# Mutating a minibinder against a phage XkdN-like protein

Target, a phage XkdN-like protein from unclassified Pelotomaculum (possibly one domain): MEDITLSTGKIVTPREKKGQHHFIERRLLATCMSEGGQNIGGIMSTVTIQTVVGVAAVNGEKMDVPEGLAGVLELMSEFTYDEWNELETKIVA

Starting 88-residue minibinder: RERLIRFAAGSKRELAALARKLERETGNGRIRRELRALRLEATRAFSDLIDRAEHDPEISDEAFQDELVDMVFGFSNEFRRLKREANQ

Here is the predicted structure of the unmutated complex.
């Protein structure tokens, strides 16, 4: 799969999702719901979770799939608000 | 259990709002009809799940969470598909 170059120049390597990633995404959302409570939006959170699972590397640095809310937020913190919105559109579109 | 019920109710309202907005904006009558169908189906499905979680003592928190997560992903995927088609 081709790397994604964000408008800021940041380079994201998409993950080639396989069948197990359906389960991983659902489990990650469930874990985030448990850890974060009602502050995690439902329908739009699926886009965020699918994006997080879709990031294999950022500027060449390999990223594992986070196992919970803290890891999700840590990955997201590497991006500005606009960068994250752009990334979601390009990974989940 | 009550936290999960609030999450489910929020998801129900969120999807209905998203679908209504796109129903108003799209010029495509087929997509509008499909969005309305999705909105009504999702509202019914979330409401039924919430009712079961409130009134069925045999549903476990784990089973409720599993059904809720599947429902959220399923309806989110369908909404995004229709949104993409509306923009074509």
């Amino acid at each position: 799969m081709e790397d994604i170059t964000l408008s800021t120049g940041k380079i994201v390597t998409p993950r080639e999702k396989k069948g197990q990633h359906h389960f991983i995404e659902r489990r990650l959302l469930a874990t985030c719901m448990s850890e974060g409570g009602q502050n995690i939006g439902g329908i739009m959170s699926t886009v965020t979770i699918q994006t997080v699972v879709g990031v294999a590397a950022v500027n060449g640095e390999k990223m594992d799939v986070p196992e919970g809310l803290a890891g999700v937020l840590e990955l997201m913190s590497e991006f500005t608000y606009d960068e994250w919105n752009e990334l979601e559109t390009k990974i989940v579109a | 259990r009550e936290r999960l019920i609030r999450f489910a109710a929020g998801s129900k309202r969120e999807l209905a709002a998203l679908a209504r907005k796109l129903e108003r904006e799209t010029g495509n009558g087929r997509i509008r009809r499909e969005l309305r169908a999705l909105r009504l189906e999702a509202t019914r499905a979330f409401s039924d799940l919430i009712d079961r979680a409130e009134h069925d003592p045999e549903i476990s928190d784990e089973a409720f969470q599993d059904e809720l997560v599947d429902m959220v992903f399923g309806f989110s995927n369908e909404f995004r598909r229709l949104k993409r088609e509306a923009n074509q």

The target site runs from a helix bearing Arg26, Leu29 and Met33, through a glycine-rich loop, into a helix bearing Gly42, Ile43, Met44 and Gln50. The binder meets it with helices 1 and 3. All structures and binding effects here are computed, not measured, and may be mistaken.

Each step mutates the parent sequence, meaning the best binder so far. Residues are the binder's unless marked as the target's.

## Helices 1 and 3 around target Ile43

Step 1. Val72, in helix 3, packs against target Gly42 and Ile43, while Glu23 (helix 1) and Ala42 (helix 2) make no lasting contact. Is Glu23Met + Ala42Gly + Val72Thr better, worse or the same for binding?

Prediction: Much better, and it becomes the parent sequence. Thr72 touches target Leu29 and Ile43, and Leu4 gains target Met33. Met23 and Gly42 stay off the interface. The helices may settle more snugly, but no single mutation can be credited.

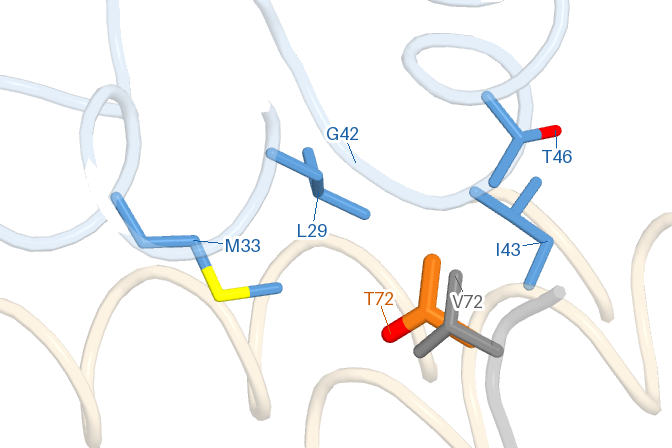
Val72Thr near target Leu29, Gly42 and Ile43, with the old side chain gray, the new one orange and target residues blue. Throughout, dashed lines are the polar contacts of just the one model drawn; a bond that most other predictions lack is treated as absent in the text.

Step 2. In helix 1, Arg6 grazes target Gln38 and Leu18 rests on target Met44. Does Arg6His + Leu18Ile improve binding?

Prediction: No, it makes binding much worse. His6 packs on target Gln38 and Ile18 on target Ile43, while Thr72 loses target Leu29. Isoleucine branches closer to the backbone and may disturb the fit, though His6 could also be responsible.

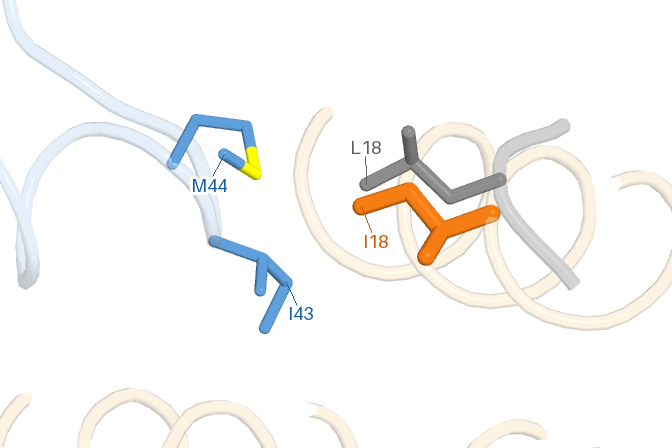
Leu18Ile beside target Ile43 and Met44.

Step 3. Ser11, in helix 1, touches target Gly42 and hydrogen-bonds to the target's Ile43 backbone. Phe73, in helix 3, spans target Glu25, Arg26, Leu29, Thr46 and Gln50. Should Ser11Thr + Phe73Met keep, gain or lose binding?

Prediction: Likely to gain binding, and both mutations carry forward. Thr11 bonds to the target's Gly42 backbone and packs on that residue and target Ile43. Met73 keeps only target Glu25, Arg26 and Leu29. Threonine's methyl may fill a gap, and flexible methionine may fit more easily than a ring.

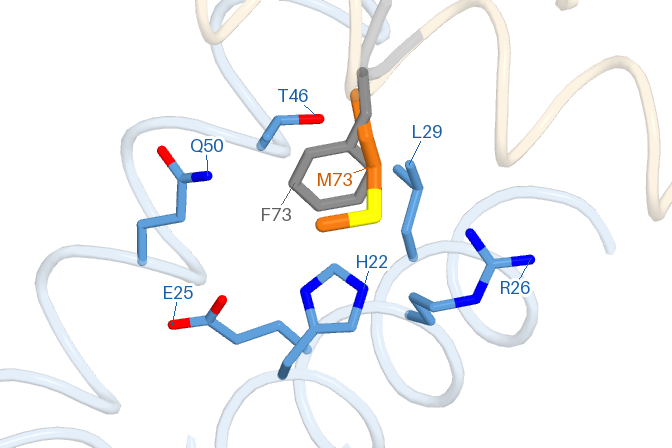
Phe73Met among target Glu25, Arg26, Leu29, Thr46 and Gln50.

## Target Met33, Arg26 and nearby surfaces

Step 4. Phe7, in helix 1, covers target Met33, Ile40 and Gly42. In helix 3, Gln65 bonds to the target's Ala30 backbone and Phe79 brushes target Ile43. If I introduce Phe7Asn + Gln65Phe + Phe79Trp, does binding go down?

Prediction: Yes, it drops. Asn7 bonds to the target's Met33 backbone, Phe65 packs on target Ala30, Met33 and Ser34, and Trp79 reaches target Met44 and Val47. These gains may not repay the loss of Phe7's nonpolar cover and Thr11's hold on target Gly42.

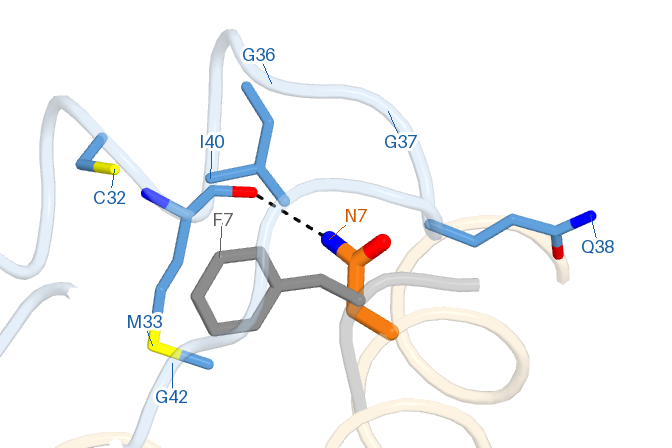
Phe7Asn near target Met33, Ile40 and Gly42.

Step 5. Leu18 lies against target Ile43 and Met44, and Leu68, in helix 3, against target Met33. Is Leu18Arg + Leu68Tyr better, worse or the same?

Prediction: Much worse, with no reliable binding arrangement. A charge at 18 and a larger ring at 68 could each upset a nonpolar contact.

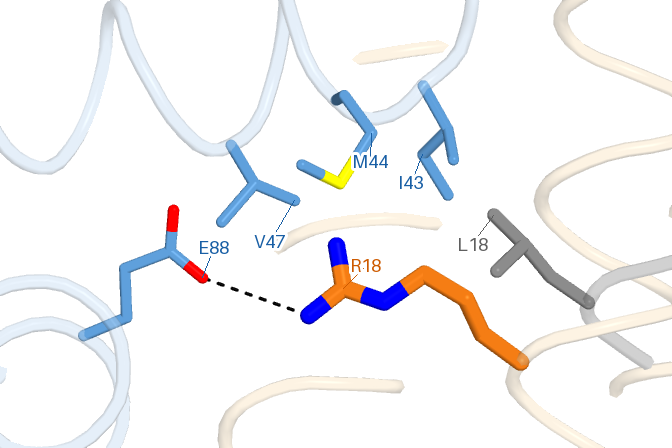
Leu18Arg near target Ile43, Met44 and Val47.

Step 6. Arg3, in helix 1, touches target Ser34 and bonds to its backbone. Phe7 covers target Met33, Ile40 and Gly42, and Asp70, in helix 3, forms a salt bridge with target Arg26. Does Arg3Phe + Phe7Leu + Asp70Glu improve binding?

Prediction: No, it makes binding far worse, and the binder's placement becomes uncertain. Phenylalanine cannot supply arginine's side-chain hydrogen bond, leucine covers less, and glutamate moves the charge outward. Any of these might contribute.

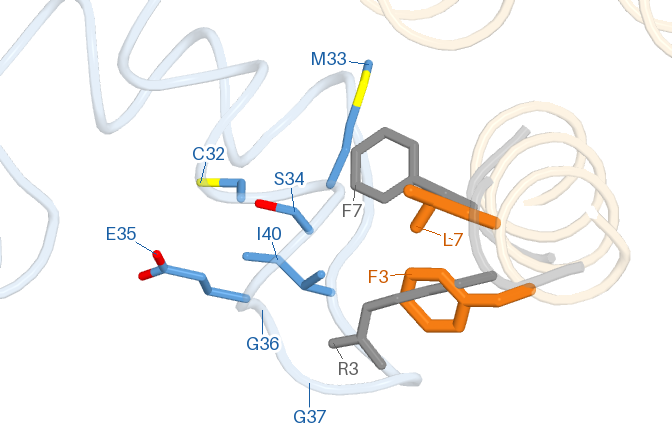
Phe7Leu and Arg3Phe, overlaid on the parent's pose near target Met33 and Ser34.

Step 7. Asp70 pairs with target Arg26. Is Asp70Met expected to keep, gain or lose binding?

Prediction: Likely to lose a great deal, with no dependable complex. Uncharged methionine cannot form the salt bridge, which probably helps anchor helix 3.

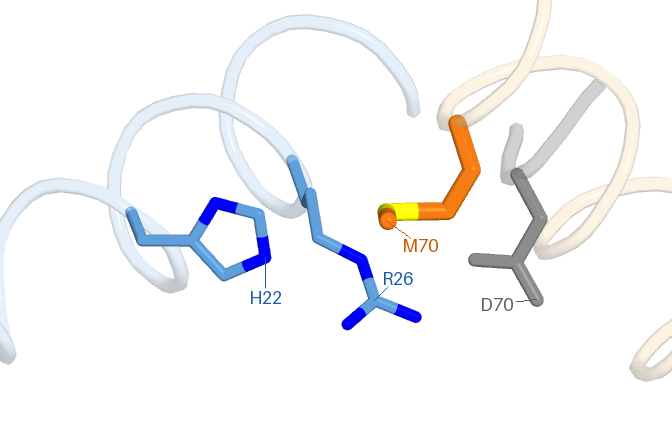
Asp70Met near target His22 and Arg26.

## Target Gly42 to Met44 and the adjoining groove

Step 8. Thr11 bonds to the target's Gly42 backbone and packs on target Gly42 and Ile43. With Thr11Ser, does binding go down?

Prediction: Yes, it drops sharply. Ser11 still touches target Gly42 but loses the bond and the target Ile43 contact. Both residues have a hydroxyl, so the methyl probably matters, adding packing and orienting that hydroxyl. This suggests Ser11Thr helped in step 3.

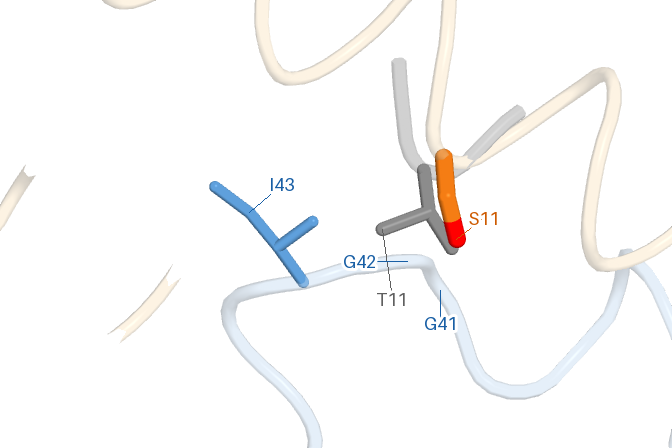
Thr11Ser beside target Gly41, Gly42 and Ile43.

Step 9. Leu15, in helix 1, touches target Ile43, Thr72 touches target Leu29 and Gly42, and Glu54, in helix 2, has no stable contact. Is Leu15Phe + Glu54Arg + Thr72Ile better, worse or the same?

Prediction: Much worse, and no trustworthy pose emerges. Larger side chains at 15 and 72 may crowd the interface, although the charge reversal at 54 cannot be excluded.

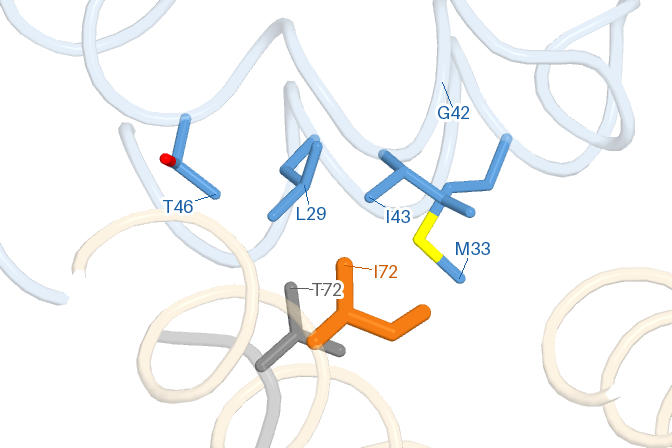
Thr72Ile near target Leu29, Gly42 and Ile43.

Step 10. Leu15 meets target Ile43, and Met73 lies along target Glu25, Arg26 and Leu29. Arg84, in helix 3, skims target Ile91 and Val92. Does Leu15Gln + Met73Lys + Arg84Tyr improve binding?

Prediction: No, it is far worse, with no convincing docking. Gln15 brings a polar group to a greasy contact, and Lys73 could put positive charge near target Arg26, but neither effect is isolated.

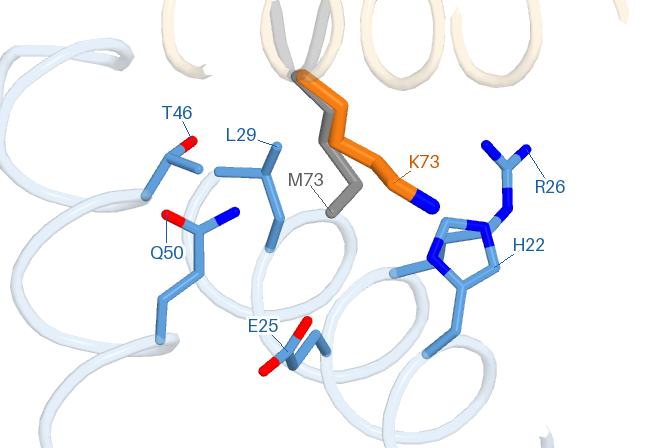
Met73Lys, overlaid on the parent's pose near target Glu25, Arg26 and Leu29.

Step 11. Glu14, in helix 1, packs on target Gly41 and Ile43 and bonds to the backbone of target Gly42, Ile43 and Met44. Should Glu14Lys keep, gain or lose binding?

Prediction: Likely to lose heavily, leaving the complex ill-defined. A helix begins with exposed backbone NH groups and a partial positive charge. Glutamate probably caps this target helix, which positively charged lysine cannot do.

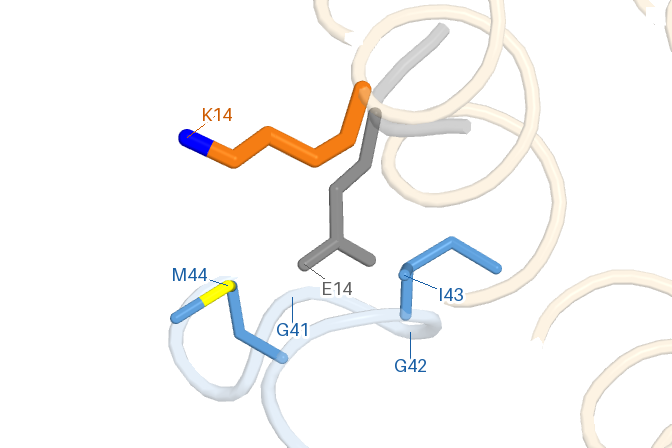
Glu14Lys beside target Gly41, Gly42, Ile43 and Met44.

Step 12. Ser76, in helix 3, packs on target Ile43 and Thr46 and bonds to the target's Ile43 backbone. If I introduce Ser76Ala, does binding go down?

Prediction: No, it goes up, and this becomes the parent sequence. Ala76 keeps the packing without the bond, and Arg80 gains a bond to the target's Ala93 backbone. Alanine favors helices, and burying serine's hydroxyl may cost more than its bond returns.

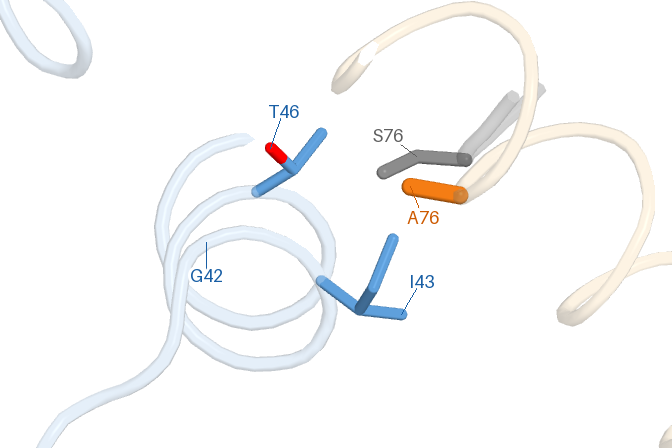
Ser76Ala near target Gly42, Ile43 and Thr46.

Step 13. Leu15 rests on target Ile43. Is Leu15Val better, worse or the same?

Prediction: About the same, so the parent sequence keeps leucine. Val15 still reaches target Ile43, suggesting that a smaller aliphatic side chain suffices.

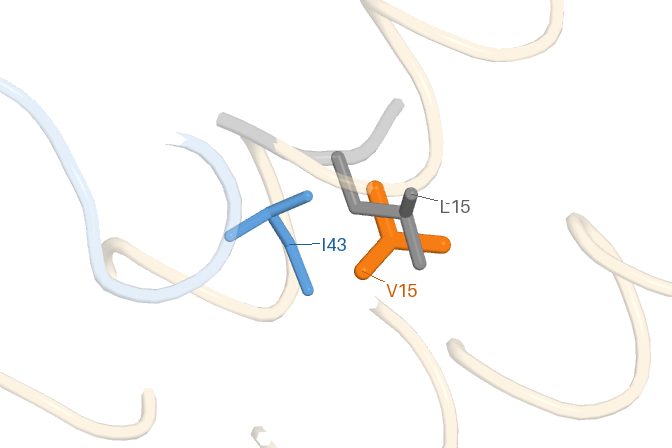
Leu15Val beside target Ile43.

## The flanks at target Met33 and Gln50

Step 14. Phe7 now packs on target Cys32, Met33 and Gly42. Does Phe7Leu improve binding?

Prediction: No, it makes binding worse. Leu7 touches target Met33 and Gln38 but leaves target Cys32 and Gly42, and Leu4 loses target Met33. A broad ring seems to fill this spot better than leucine or, in step 4, asparagine. The loss is milder than in step 6, hinting that the other mutations there also hurt.

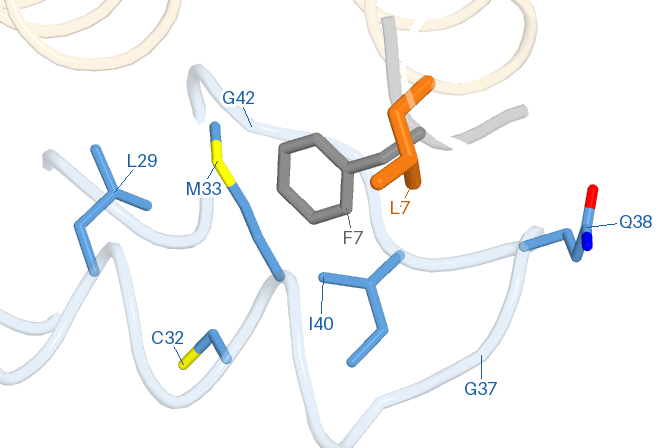
Phe7Leu near target Cys32, Met33, Gln38 and Gly42.

Step 15. In helix 3, Asn77 and Arg80 both bond to target Gln50, and Arg80 also bonds to the backbone of target Ile91 and Ala93. Is Asn77Asp + Arg80Met expected to keep, gain or lose binding?

Prediction: Likely to keep it, and the parent sequence stays. Asp77 retains the bond to target Gln50, Met80 packs on target Val47, and Arg84 gains a bond to the target's Glu88 backbone. The new contacts may offset Arg80's lost bonds.

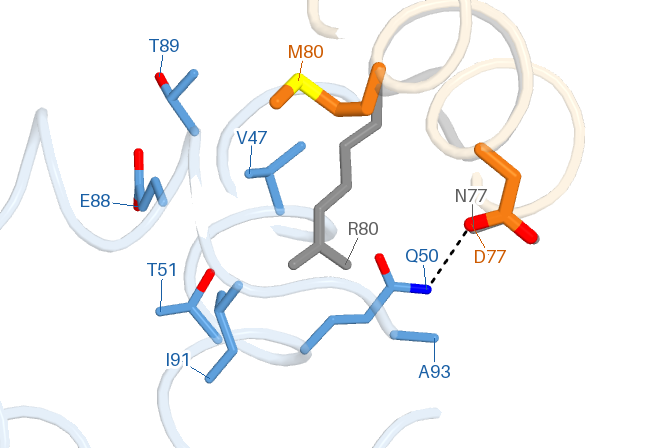
Arg80Met and Asn77Asp near target Val47, Gln50, Ile91 and Ala93.

Step 16. Arg3 bonds to the backbone of target Met33 and Ser34, Gln65 to that of target Ala30, and Asp70 pairs with target Arg26. With Arg3Lys + Gln65Asp + Asp70Asn, does binding go down?

Prediction: Yes, steeply, and the binder finds no assured position. Losing the charge at 70 is a plausible cause, given step 7. Asp65 also cannot donate a side-chain bond to a backbone carbonyl, and Lys3 lacks arginine's forked tip.

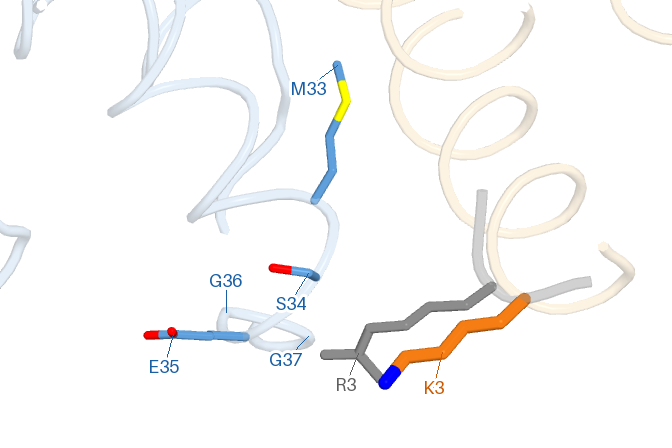
Arg3Lys, overlaid on the parent's pose near target Met33 and Ser34.

Step 17. Arg80 bonds to target Gln50 and the backbone of target Ile91 and Ala93. Is Arg80Asp better, worse or the same?

Prediction: Much worse. Asp80 only grazes target Ala93, and distant Arg3 and Leu4 lose packing too. Since methionine is tolerated in step 15, lost bonds are probably not the whole explanation. Aspartate is too short for comparable packing and may be repelled by the target's acidic end.

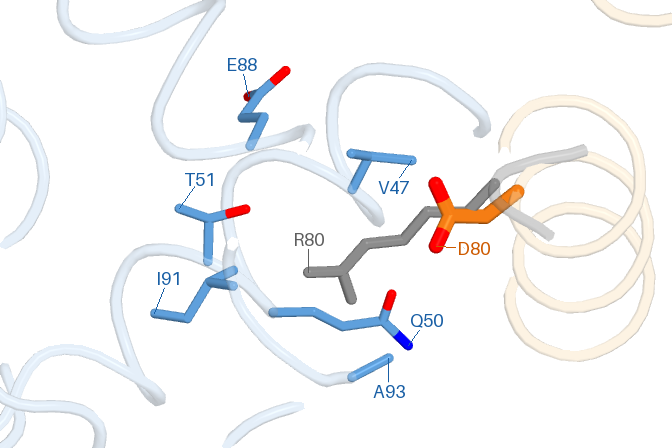
Arg80Asp near target Val47, Gln50, Glu88 and Ala93.

## The whole interface

The best design comes from step 12 and carries Ser11Thr + Glu23Met + Ala42Gly + Val72Thr + Phe73Met + Ser76Ala. It is predicted to bind far better than the start, with a confidently modelled interface.

Its sequence: RERLIRFAAGTKRELAALARKLMRETGNGRIRRELRALRLEGTRAFSDLIDRAEHDPEISDEAFQDELVDMTMGFANEFRRLKREANQ

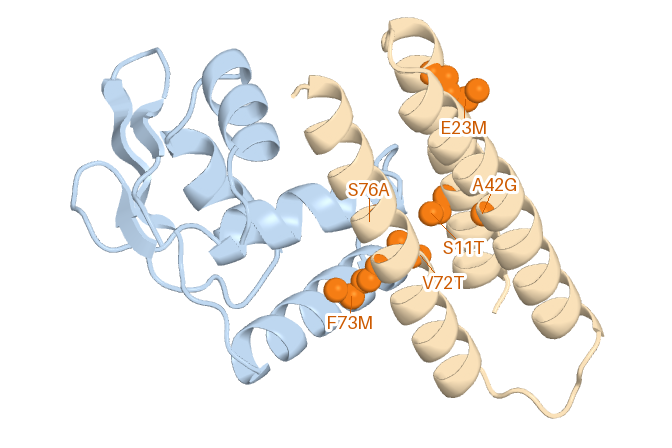
The final complex, with the target pale blue, the binder pale orange and side chains that differ from the start as orange spheres.

The predictions favor two acidic anchors: Glu14 against the target's Gly42 to Met44 backbone, and Asp70 against target Arg26. They also favor close packing, with an aromatic ring at 7 over target Met33, threonine at 11 by target Gly42, and alanine at 76 against target Ile43 and Thr46. Leu18, Leu68, Thr72, Met73 and the backbone bonds from Arg3 and Gln65 support this interface, though none is tested alone.

Position 15 accepts leucine or valine, and position 80 suits a long side chain, arginine or (alongside Asp77) methionine. The predictions argue against lysine at 14, removing the charge at 70, serine at 11, a smaller residue at 7 and aspartate at 80. Less certainly, they discourage added bulk or charge in the nonpolar contacts around target Met33 and Ile43.